# Side-chain replacements in a minibinder against a RusA-like resolvase

The target was a RusA-like resolvase from unclassified Caudoviricetes. Its site spanned helix, strand and loop segments, and combined aromatic side chains with several basic ones.

Target sequence: MKHETPALWRPVEGRLVIKMPFAKTNRAWFKSVLGSRIRPDWNGETKRWEIARDHFGPLVQALAQRYGKVDVYMDFRQTERCDTRCRNARSRECTCSCLGKSHGQGVSFGWKVVSDNHTMVRTTGTIRRHIVVERDEEE

Starting minibinder, 69 residues: LSLKEMLRIMKIIHRGNPDPQTYDYYKEKLLAAKSPKEQMRIFLEYIDAAIEAAREDRLLDGEDDGSNQ

In silico complex, binder last:
């Protein structure tokens, strides 16, 4: 049996896209970690789950906890790069590529990140950040 | 039960079931199976999984306010 690290994509816009190993409990698991009213959408053409964008932070942690680690891919527009304007932003919700680290707090707060890379997608002007997040074992 | 009949039954169940990932998974396994014994085991595993998905969905759909996401 092949064990793959699950992958989570947050595109520039739209729903989160998740690839994870099959388990008949996957749909129920999403509801157990994100709330019973969530309706995860299975895309049979891409073989991926799709979930509302607001669940990004909790979903990263849940995947890392369930599988030991998770590959996280995040797409940003070039204007979302962490620069002087971003560092001075007043918004509590950070959309820049630093994930709020330059503001002192952010969606990635408390994640155990063990790998972090950036790639420019020239055709769209998009920056793709790839991180690996591991299970938090603070016991 | 023949392979054709197993696939037909699975498709009927799939149309009424809330878990399309499970159908896709077991259909692929069934088509790849090498023996009738393995085919039957895979078919029965799908049936069990579909029953579990339907049970879980009924528990969650007990609300009448129409609030779904």
């Amino acid at each position: 049996m092949k064990h793959e690290t699950p992958a989570l994509w947050r595109p520039v816009e739209g729903r989160l896209v998740i690839k994870m190993p099959f388990a008949k409990t996957n749909r129920a698991w999403f509801k157990s970690v994100l709330g019973s009213r969530i309706r995860p959408d299975w895309n049979g053409e891409t073989k991926r789950w799709e979930i509302a964008r607001d669940h990004f932070g909790p979903l990263v942690q849940a995947l890392a906890q369930r599988y030991g680690k998770v590959d996280v891919y995040m797409d940003f527009r070039q204007t979302e790069r962490c620069d002087t304007r971003c560092r001075n932003a007043r918004s509590r919700e950070c959309t820049c590529s630093c994930l709020g680290k330059s503001h002192g707090q952010g969606v990635s707060f408390g994640w155990k990140v063990v790998s972090d890379n950036h790639t420019m997608v020239r055709t769209t002007g998009t920056i793709r950040r790839h991180i690996v997040v591991e299970r938090d074992e603070e016991e | 039960l023949s392979l054709k009949e197993m696939l037909r039954i699975m498709k009927i169940i799939h149309r009424g079931n809330p878990d399309p990932q499970t159908y896709d998974y077991y259909k692929e396994k069934l088509l790849a199976a090498k023996s009738p014994k393995e085919q039957m085991r895979i078919f029965l595993e799908y049936i069990d999984a579909a029953i579990e998905a339907a049970r879980e969905d009924r528990l969650l759909d007990g609300e009448d306010d129409g609030s779904n996401q």

All structures and binding outcomes described here came from computation rather than experiment.

Initially, the binder's helix 2 lay against target Phe22, Trp42 and Trp49, while helix 3 met target Lys24, Arg27, Ala28 and Lys31. Each round modified the best design so far, the incumbent, and was compared with it. Residues belong to the binder unless identified as the target's.

## Round 1: Gln21Lys/Ser67Asn

The Gln21Lys/Ser67Asn variant was predicted to bind worse and was dropped. Gln21, in helix 2, had nestled among target Phe22, Trp42 and Trp49, hydrogen-bonding to target Asn26 and Trp49. Ser67, in the tail, had hydrogen-bonded to target Arg37. The variant could not be placed reliably, perhaps because lysine cannot accept hydrogen bonds as an amide does, although neither replacement was isolated.

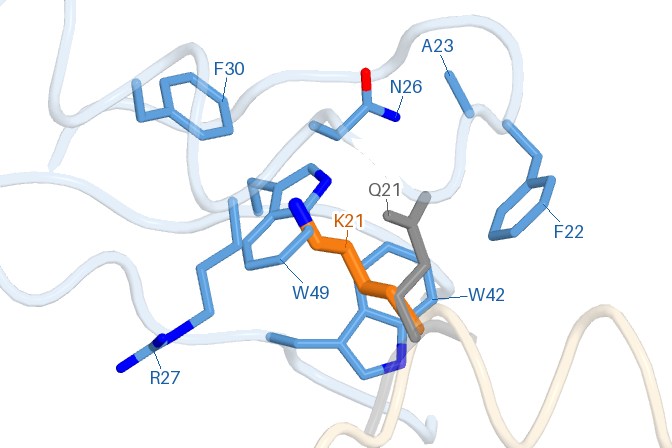
Gln21Lys overlaid on the earlier pose near target Phe22, Asn26, Trp42 and Trp49, with the old side chain gray, the new one orange and target residues blue. Throughout, dashed lines are the polar contacts of just the one model drawn; some don't hold up in repeat predictions, and the text doesn't count them.

## Round 2: Tyr25Asp/Ala49Val

Tyr25Asp/Ala49Val underperformed the incumbent in predicted binding. Tyr25 in helix 2 had rested on target Phe22, and Ala49 in helix 3 against target Lys24. No dependable pose emerged. Exchanging a ring for a short carboxylate plausibly cost aromatic packing, though the branched valine may have contributed.

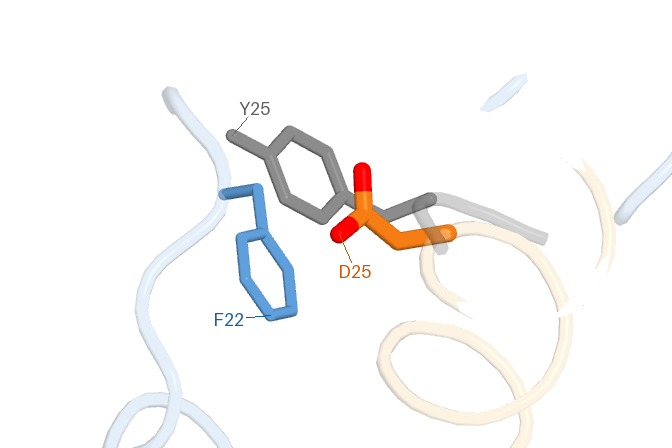
Tyr25Asp beside target Phe22.

## Round 3: Lys4Glu

Lys4Glu did not appreciably move predicted binding and was not kept. Neither side chain at this helix 1 position steadily touched the target, which probably explained why charge reversal was tolerated.

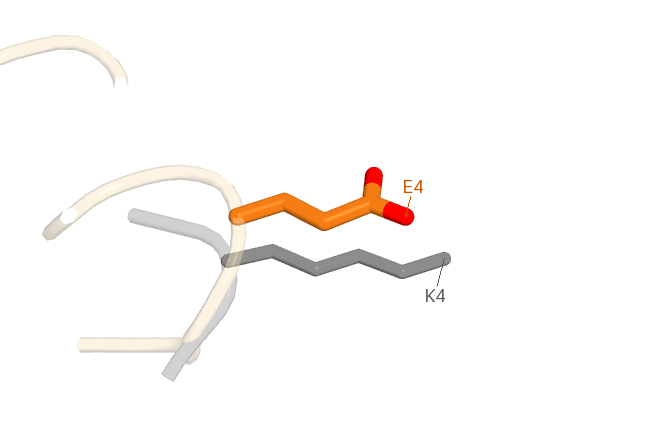
Lys4Glu, with no target residue close enough to draw.

## Round 4: Asp57His

With Asp57His, the binder was expected to bind about as before, so the incumbent stayed. A salt bridge from helix 3 to target Arg27 gave way to a glancing contact, while Gln21 gained a hydrogen bond to the backbone of target Ala23. The loss and gain may have offset each other.

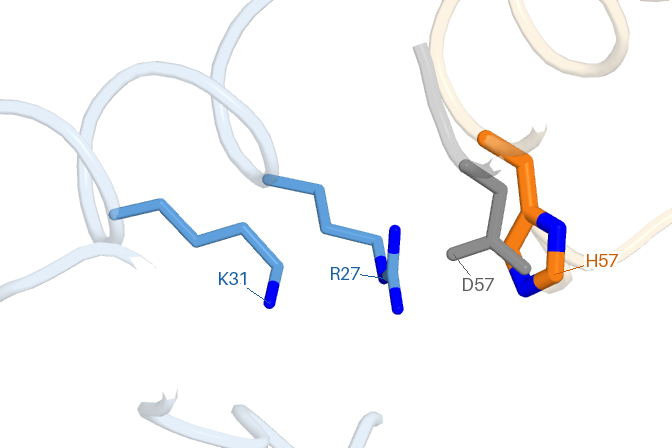
Asp57His near target Arg27 and Lys31.

## Round 5: Pro20Arg/Thr22Val/Glu56Arg

The Pro20Arg/Thr22Val/Glu56Arg variant was discarded for weaker predicted binding. Pro20 and Thr22 in helix 2 had contacted target Trp42 and Phe22, respectively, and Glu56 in helix 3 had met target Ala28. The variant's placement was uncertain, but two added arginines might have been repelled by this basic site.

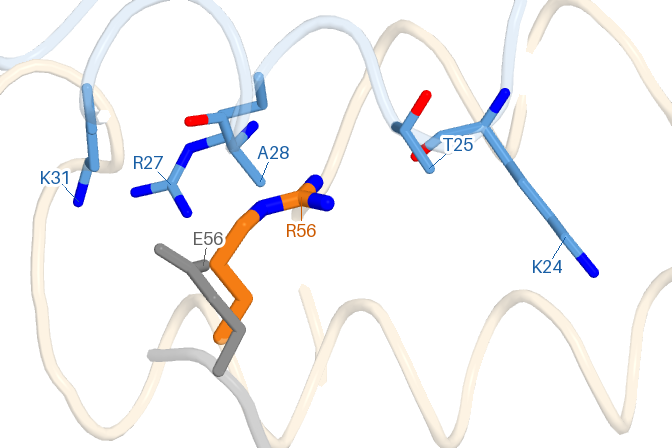
Glu56Arg overlaid on the earlier pose near target Lys24, Arg27, Ala28 and Lys31.

## Round 6: Gln21Lys/Thr22Ile/Glu56Val

Gln21Lys/Thr22Ile/Glu56Val fell below the incumbent in modelled binding. It altered the hydrogen-bonding amide at 21, the contact from 22 to target Phe22, and the acid beside target Ala28. Without a trustworthy pose, their contributions could not be separated, though lysine at 21 had now accompanied two declines.

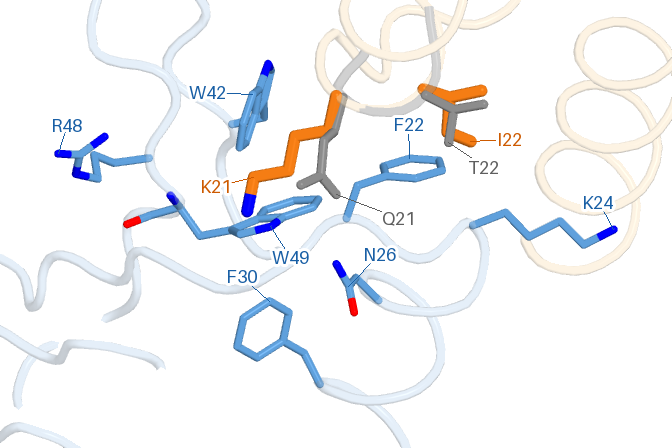
Gln21Lys/Thr22Ile overlaid on the earlier pose near target Phe22, Lys24, Trp42 and Trp49.

## Round 7: Asp24Gln/Glu56Gly/Asp61Ala

Asp24Gln/Glu56Gly/Asp61Ala impaired predicted binding and was set aside. Asp24 in helix 2 had hydrogen-bonded to target Trp42, Glu56 had touched target Ala28, and Asp61 in helix 3 had lacked a stable partner. The new complex was poorly defined. Removing three acids may have reduced electrostatic attraction, and glycine may have loosened helix 3.

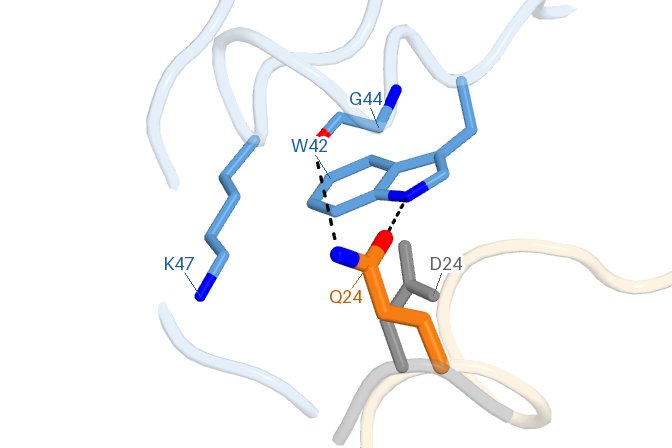
Asp24Gln near target Trp42, Gly44 and Lys47.

## Round 8: Gln21Phe/Gln69Ile

With Gln21Phe/Gln69Ile, the binder was predicted to hold the target more loosely. No reliable arrangement was found. The terminal Gln69 had made no lasting contact, so the loss of Gln21's hydrogen bonds was the likelier cause.

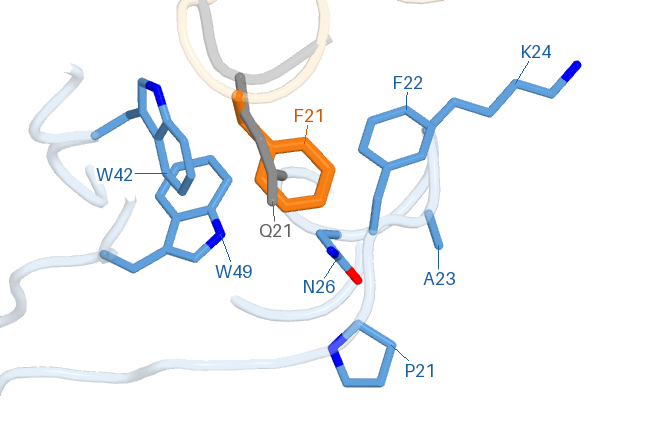
Gln21Phe overlaid on the earlier pose among target Phe22, Asn26, Trp42 and Trp49.

## Round 9: Gln21Tyr/Tyr25His/Ala49Gln

The Gln21Tyr/Tyr25His/Ala49Gln variant was computed to bind worse and was rejected. It enlarged the residue among the target's aromatics, shrank the ring on target Phe22 and lengthened the side chain facing target Lys24. Any of these could have disturbed the fit, and the pose was too doubtful to show which.

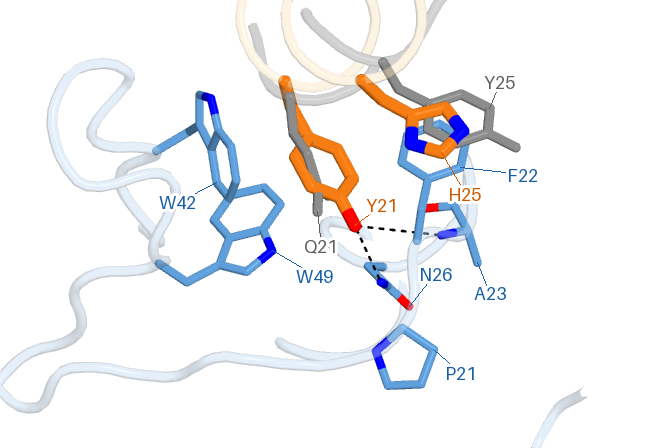
Gln21Tyr/Tyr25His near target Phe22, Asn26, Trp42 and Trp49.

## Round 10: Thr22Ile/Ala49Ser

Thr22Ile/Ala49Ser outperformed the incumbent in predicted binding and replaced it. Ile22 still leaned on target Phe22 and Ser49 on target Lys24, while Gln21 gained a hydrogen bond to the backbone of target Ala23. Isoleucine may have offered more nonpolar surface, and serine a small polar neighbor for the lysine. Thr22Ile had also appeared in round 6, suggesting that its companions drove that decline.

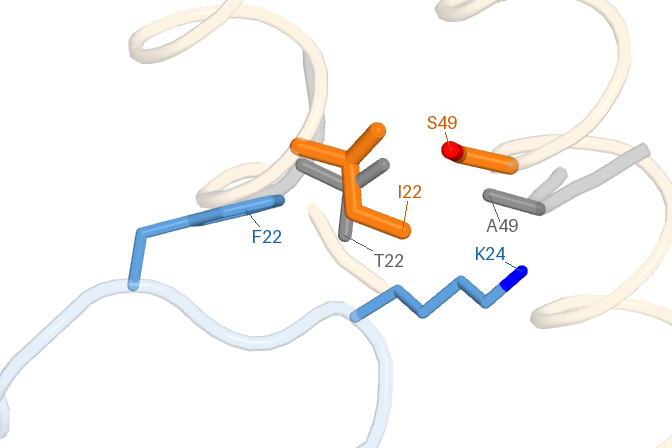
Thr22Ile/Ala49Ser beside target Phe22 and Lys24.

## Round 11: Asp57Glu

Asp57Glu improved predicted binding and was carried forward. Both acids formed a salt bridge with target Arg27, but glutamate's extra methylene may have allowed better geometry. A marginal bridge from aspartate would also explain why histidine had cost little.

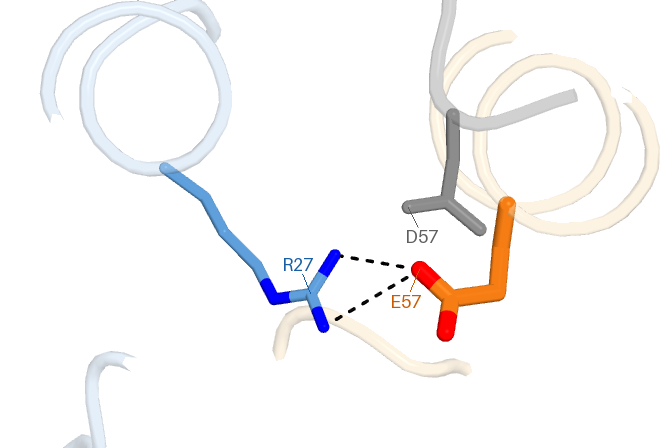
Asp57Glu beside target Arg27.

## Round 12: Gln21Phe

With Gln21Phe alone, the binder was expected to bind far more loosely. The incumbent's glutamine had packed among the target's three aromatics while hydrogen-bonding to target Asn26 and the backbone of target Ala23. Phenylalanine yielded no credible pose, suggesting that this recess favored a slim polar group despite its aromatic lining.

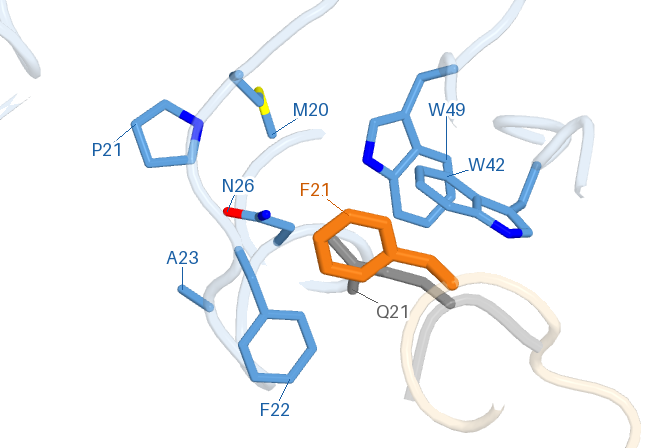
Gln21Phe overlaid on the earlier pose near target Phe22, Ala23, Asn26, Trp42 and Trp49.

## Round 13: Gln21Leu/Leu60Phe

The Gln21Leu/Leu60Phe variant was dropped, with far worse predicted binding. Leucine approximated Gln21's size without its hydrogen bonds, and phenylalanine enlarged a helix 3 residue that had touched target Lys31. The complex was unresolved, consistent with a need for the amide, although Leu60Phe could have shared responsibility.

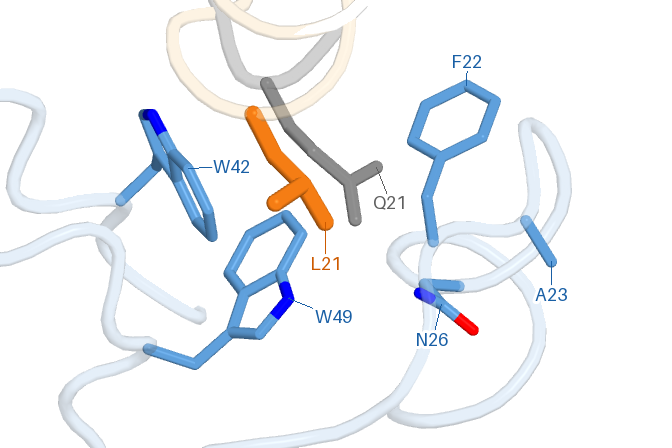
Gln21Leu overlaid on the earlier pose near target Ala23, Asn26, Trp42 and Trp49.

## Round 14: Gln21Met/Tyr25Asp

Gln21Met/Tyr25Asp fell far short of the incumbent in computed binding. Methionine preserved flexibility but lacked the amide, and aspartate removed the ring lying against target Phe22. Either loss might explain why the binder found no settled position.

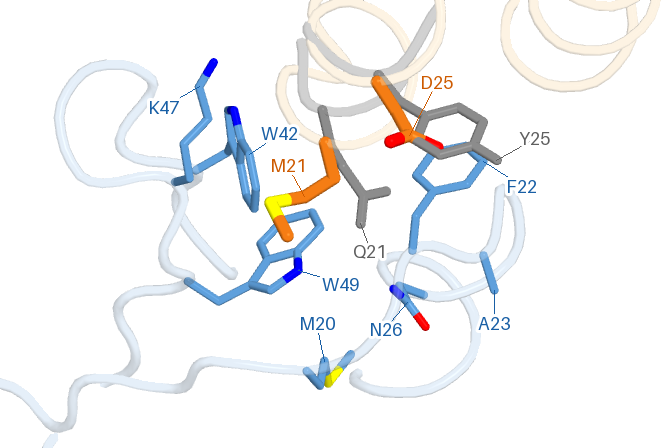
Gln21Met/Tyr25Asp overlaid on the earlier pose near target Phe22, Asn26, Trp42 and Trp49.

## Round 15: Gln21Lys/Ser49Tyr

Gln21Lys/Ser49Tyr severely impaired predicted binding and was discarded. A charge replaced the neutral amide, and a bulky ring replaced the small residue against target Lys24. Lost hydrogen bonds and crowding were both plausible, but the variant's placement was unreliable.

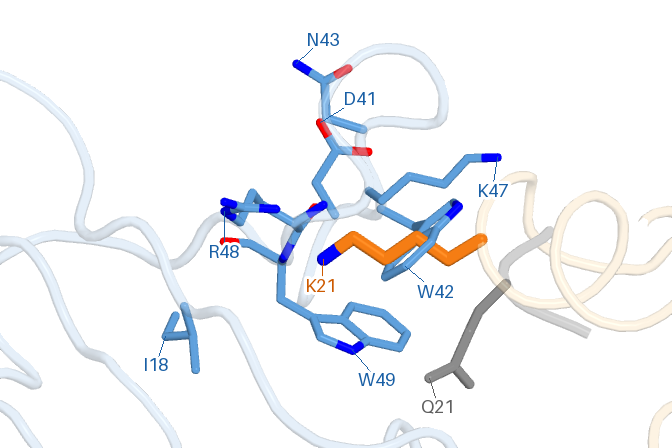
Gln21Lys overlaid on the earlier pose near target Trp42, Lys47 and Trp49.

## Round 16: Asn17Phe/Tyr26His

With Asn17Phe/Tyr26His, the binder was predicted to bind more tightly and became the incumbent. Loop position 17 had no persistent target contact before or after. His26 in helix 2 retained tyrosine's packing against target Phe22, while Asp19 stopped packing against target Arg27. These contacts did not explain the gain.

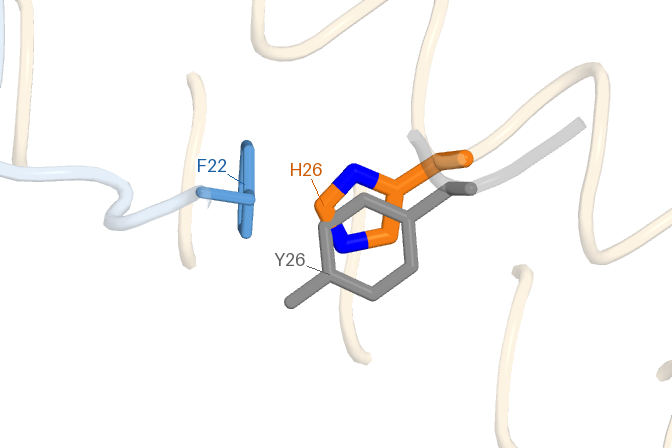
Tyr26His beside target Phe22.

## Round 17: Lys27Ser/Ala50Val/Gly62Glu

The Lys27Ser/Ala50Val/Gly62Glu variant was kept for better predicted binding. Position 27 in helix 2 and positions 50 and 62 in helix 3 never steadily engaged the target. Elsewhere, Asp19 gained packing and a salt bridge with target Arg27, and Glu52 met target Lys24. Glu56 lost its packing against target Ala28, as did Glu57 against target Lys31. The benefit was probably indirect, perhaps through greater negative charge or a small shift in seating.

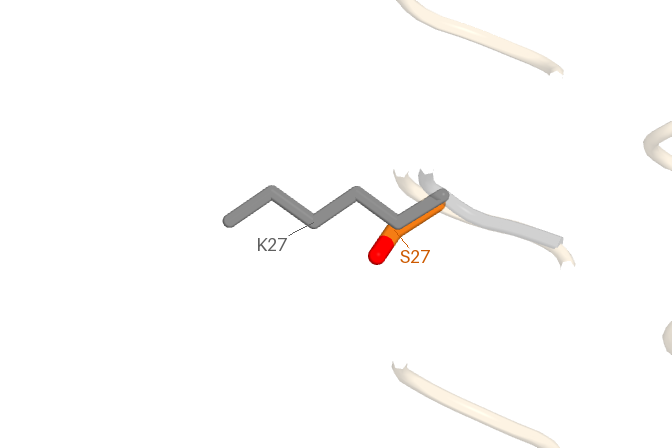
Lys27Ser, with no target residue near enough to show.

## Round 18: Pro20Trp/Ile22Ala

Pro20Trp/Ile22Ala greatly underperformed the incumbent in predicted binding. Trp20 still contacted target Trp42. Ile22 had by now rested against target Lys24, whereas Ala22 touched target Phe22. Asp19 lost its salt bridge to target Arg27, Asp48 gained one to target Lys24, and Gln21 switched its backbone partner from target Ala23 to target Met20. Together, the replacements may have displaced the start of helix 2, where proline is often favorable.

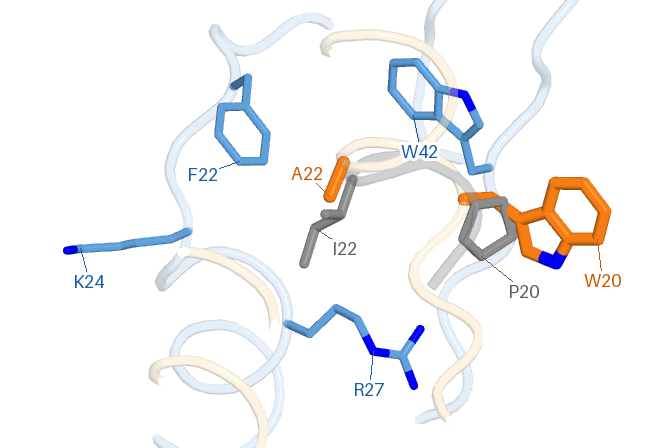
Pro20Trp/Ile22Ala near target Phe22, Lys24, Arg27 and Trp42.

## Round 19: Asp19Glu/Leu60Ser

Asp19Glu/Leu60Ser weakened predicted binding and was not adopted. In the loop, Glu19 kept the salt bridge to target Arg27 but not the packing. Leu60 had lain against target Ala28 and Ser32, whereas serine only grazed target Lys31 and Ser36. Target Arg27 also lost its hydrogen bond to the Pro18 backbone and its bridge to Glu57, and Glu56 took over from Glu57 against target Ala28. Either the longer acid or the missing nonpolar bulk could have unsettled this network.

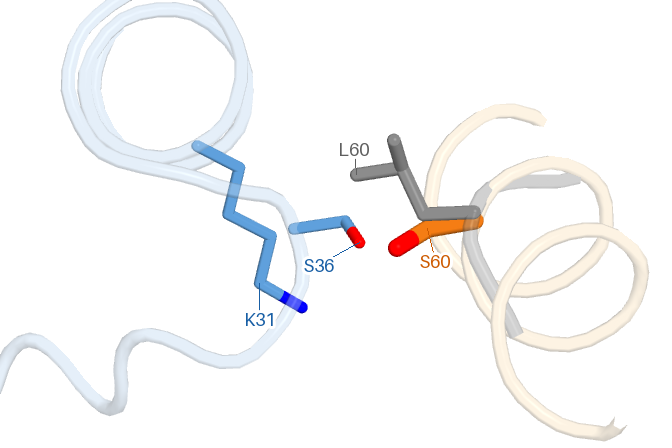
Leu60Ser near target Lys31 and Ser36, with the old binder overlaid on the new pose.

## The final design

The round 17 variant was best overall, with a confidently modelled interface and far better predicted binding than the start. It carried Asn17Phe/Thr22Ile/Tyr26His/Lys27Ser/Ala49Ser/Ala50Val/Asp57Glu/Gly62Glu.

Final sequence: LSLKEMLRIMKIIHRGFPDPQIYDYHSEKLLAAKSPKEQMRIFLEYIDSVIEAAREERLLDEEDDGSNQ

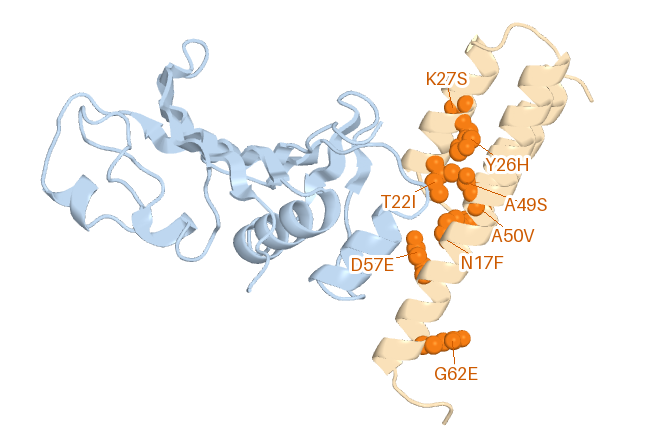
The final complex, with the target pale blue, the binder pale orange and side chains differing from the start as orange spheres.

## What this target wants from a binder

The predictions most consistently favored glutamine at 21, packed among target Phe22, Trp42 and Trp49 and hydrogen-bonded to target Ala23 and Asn26. Around it, the preferred design placed Pro20 and Asp24 against target Trp42, rings at 25 and 26 against target Phe22, and nonpolar Ile22 and small Ser49 against target Lys24.

They also favored acids facing the target's basic residues: Asp19 and Glu57 at target Arg27, Glu52 at target Lys24, and Glu28 at target Lys47. Glu57, which additionally bridged to target Lys31, was the only gain isolated to one replacement. Leu60 supplied nonpolar packing against the target helix.

The clearest change to avoid was replacing Gln21. Every variant with lysine, phenylalanine, tyrosine, leucine or methionine there was predicted to bind worse, although only phenylalanine was tested alone. Combined replacements gave weaker evidence against bulky residues at 20 or 49, aspartate at 25, serine at 60 and added positive charge at the interface.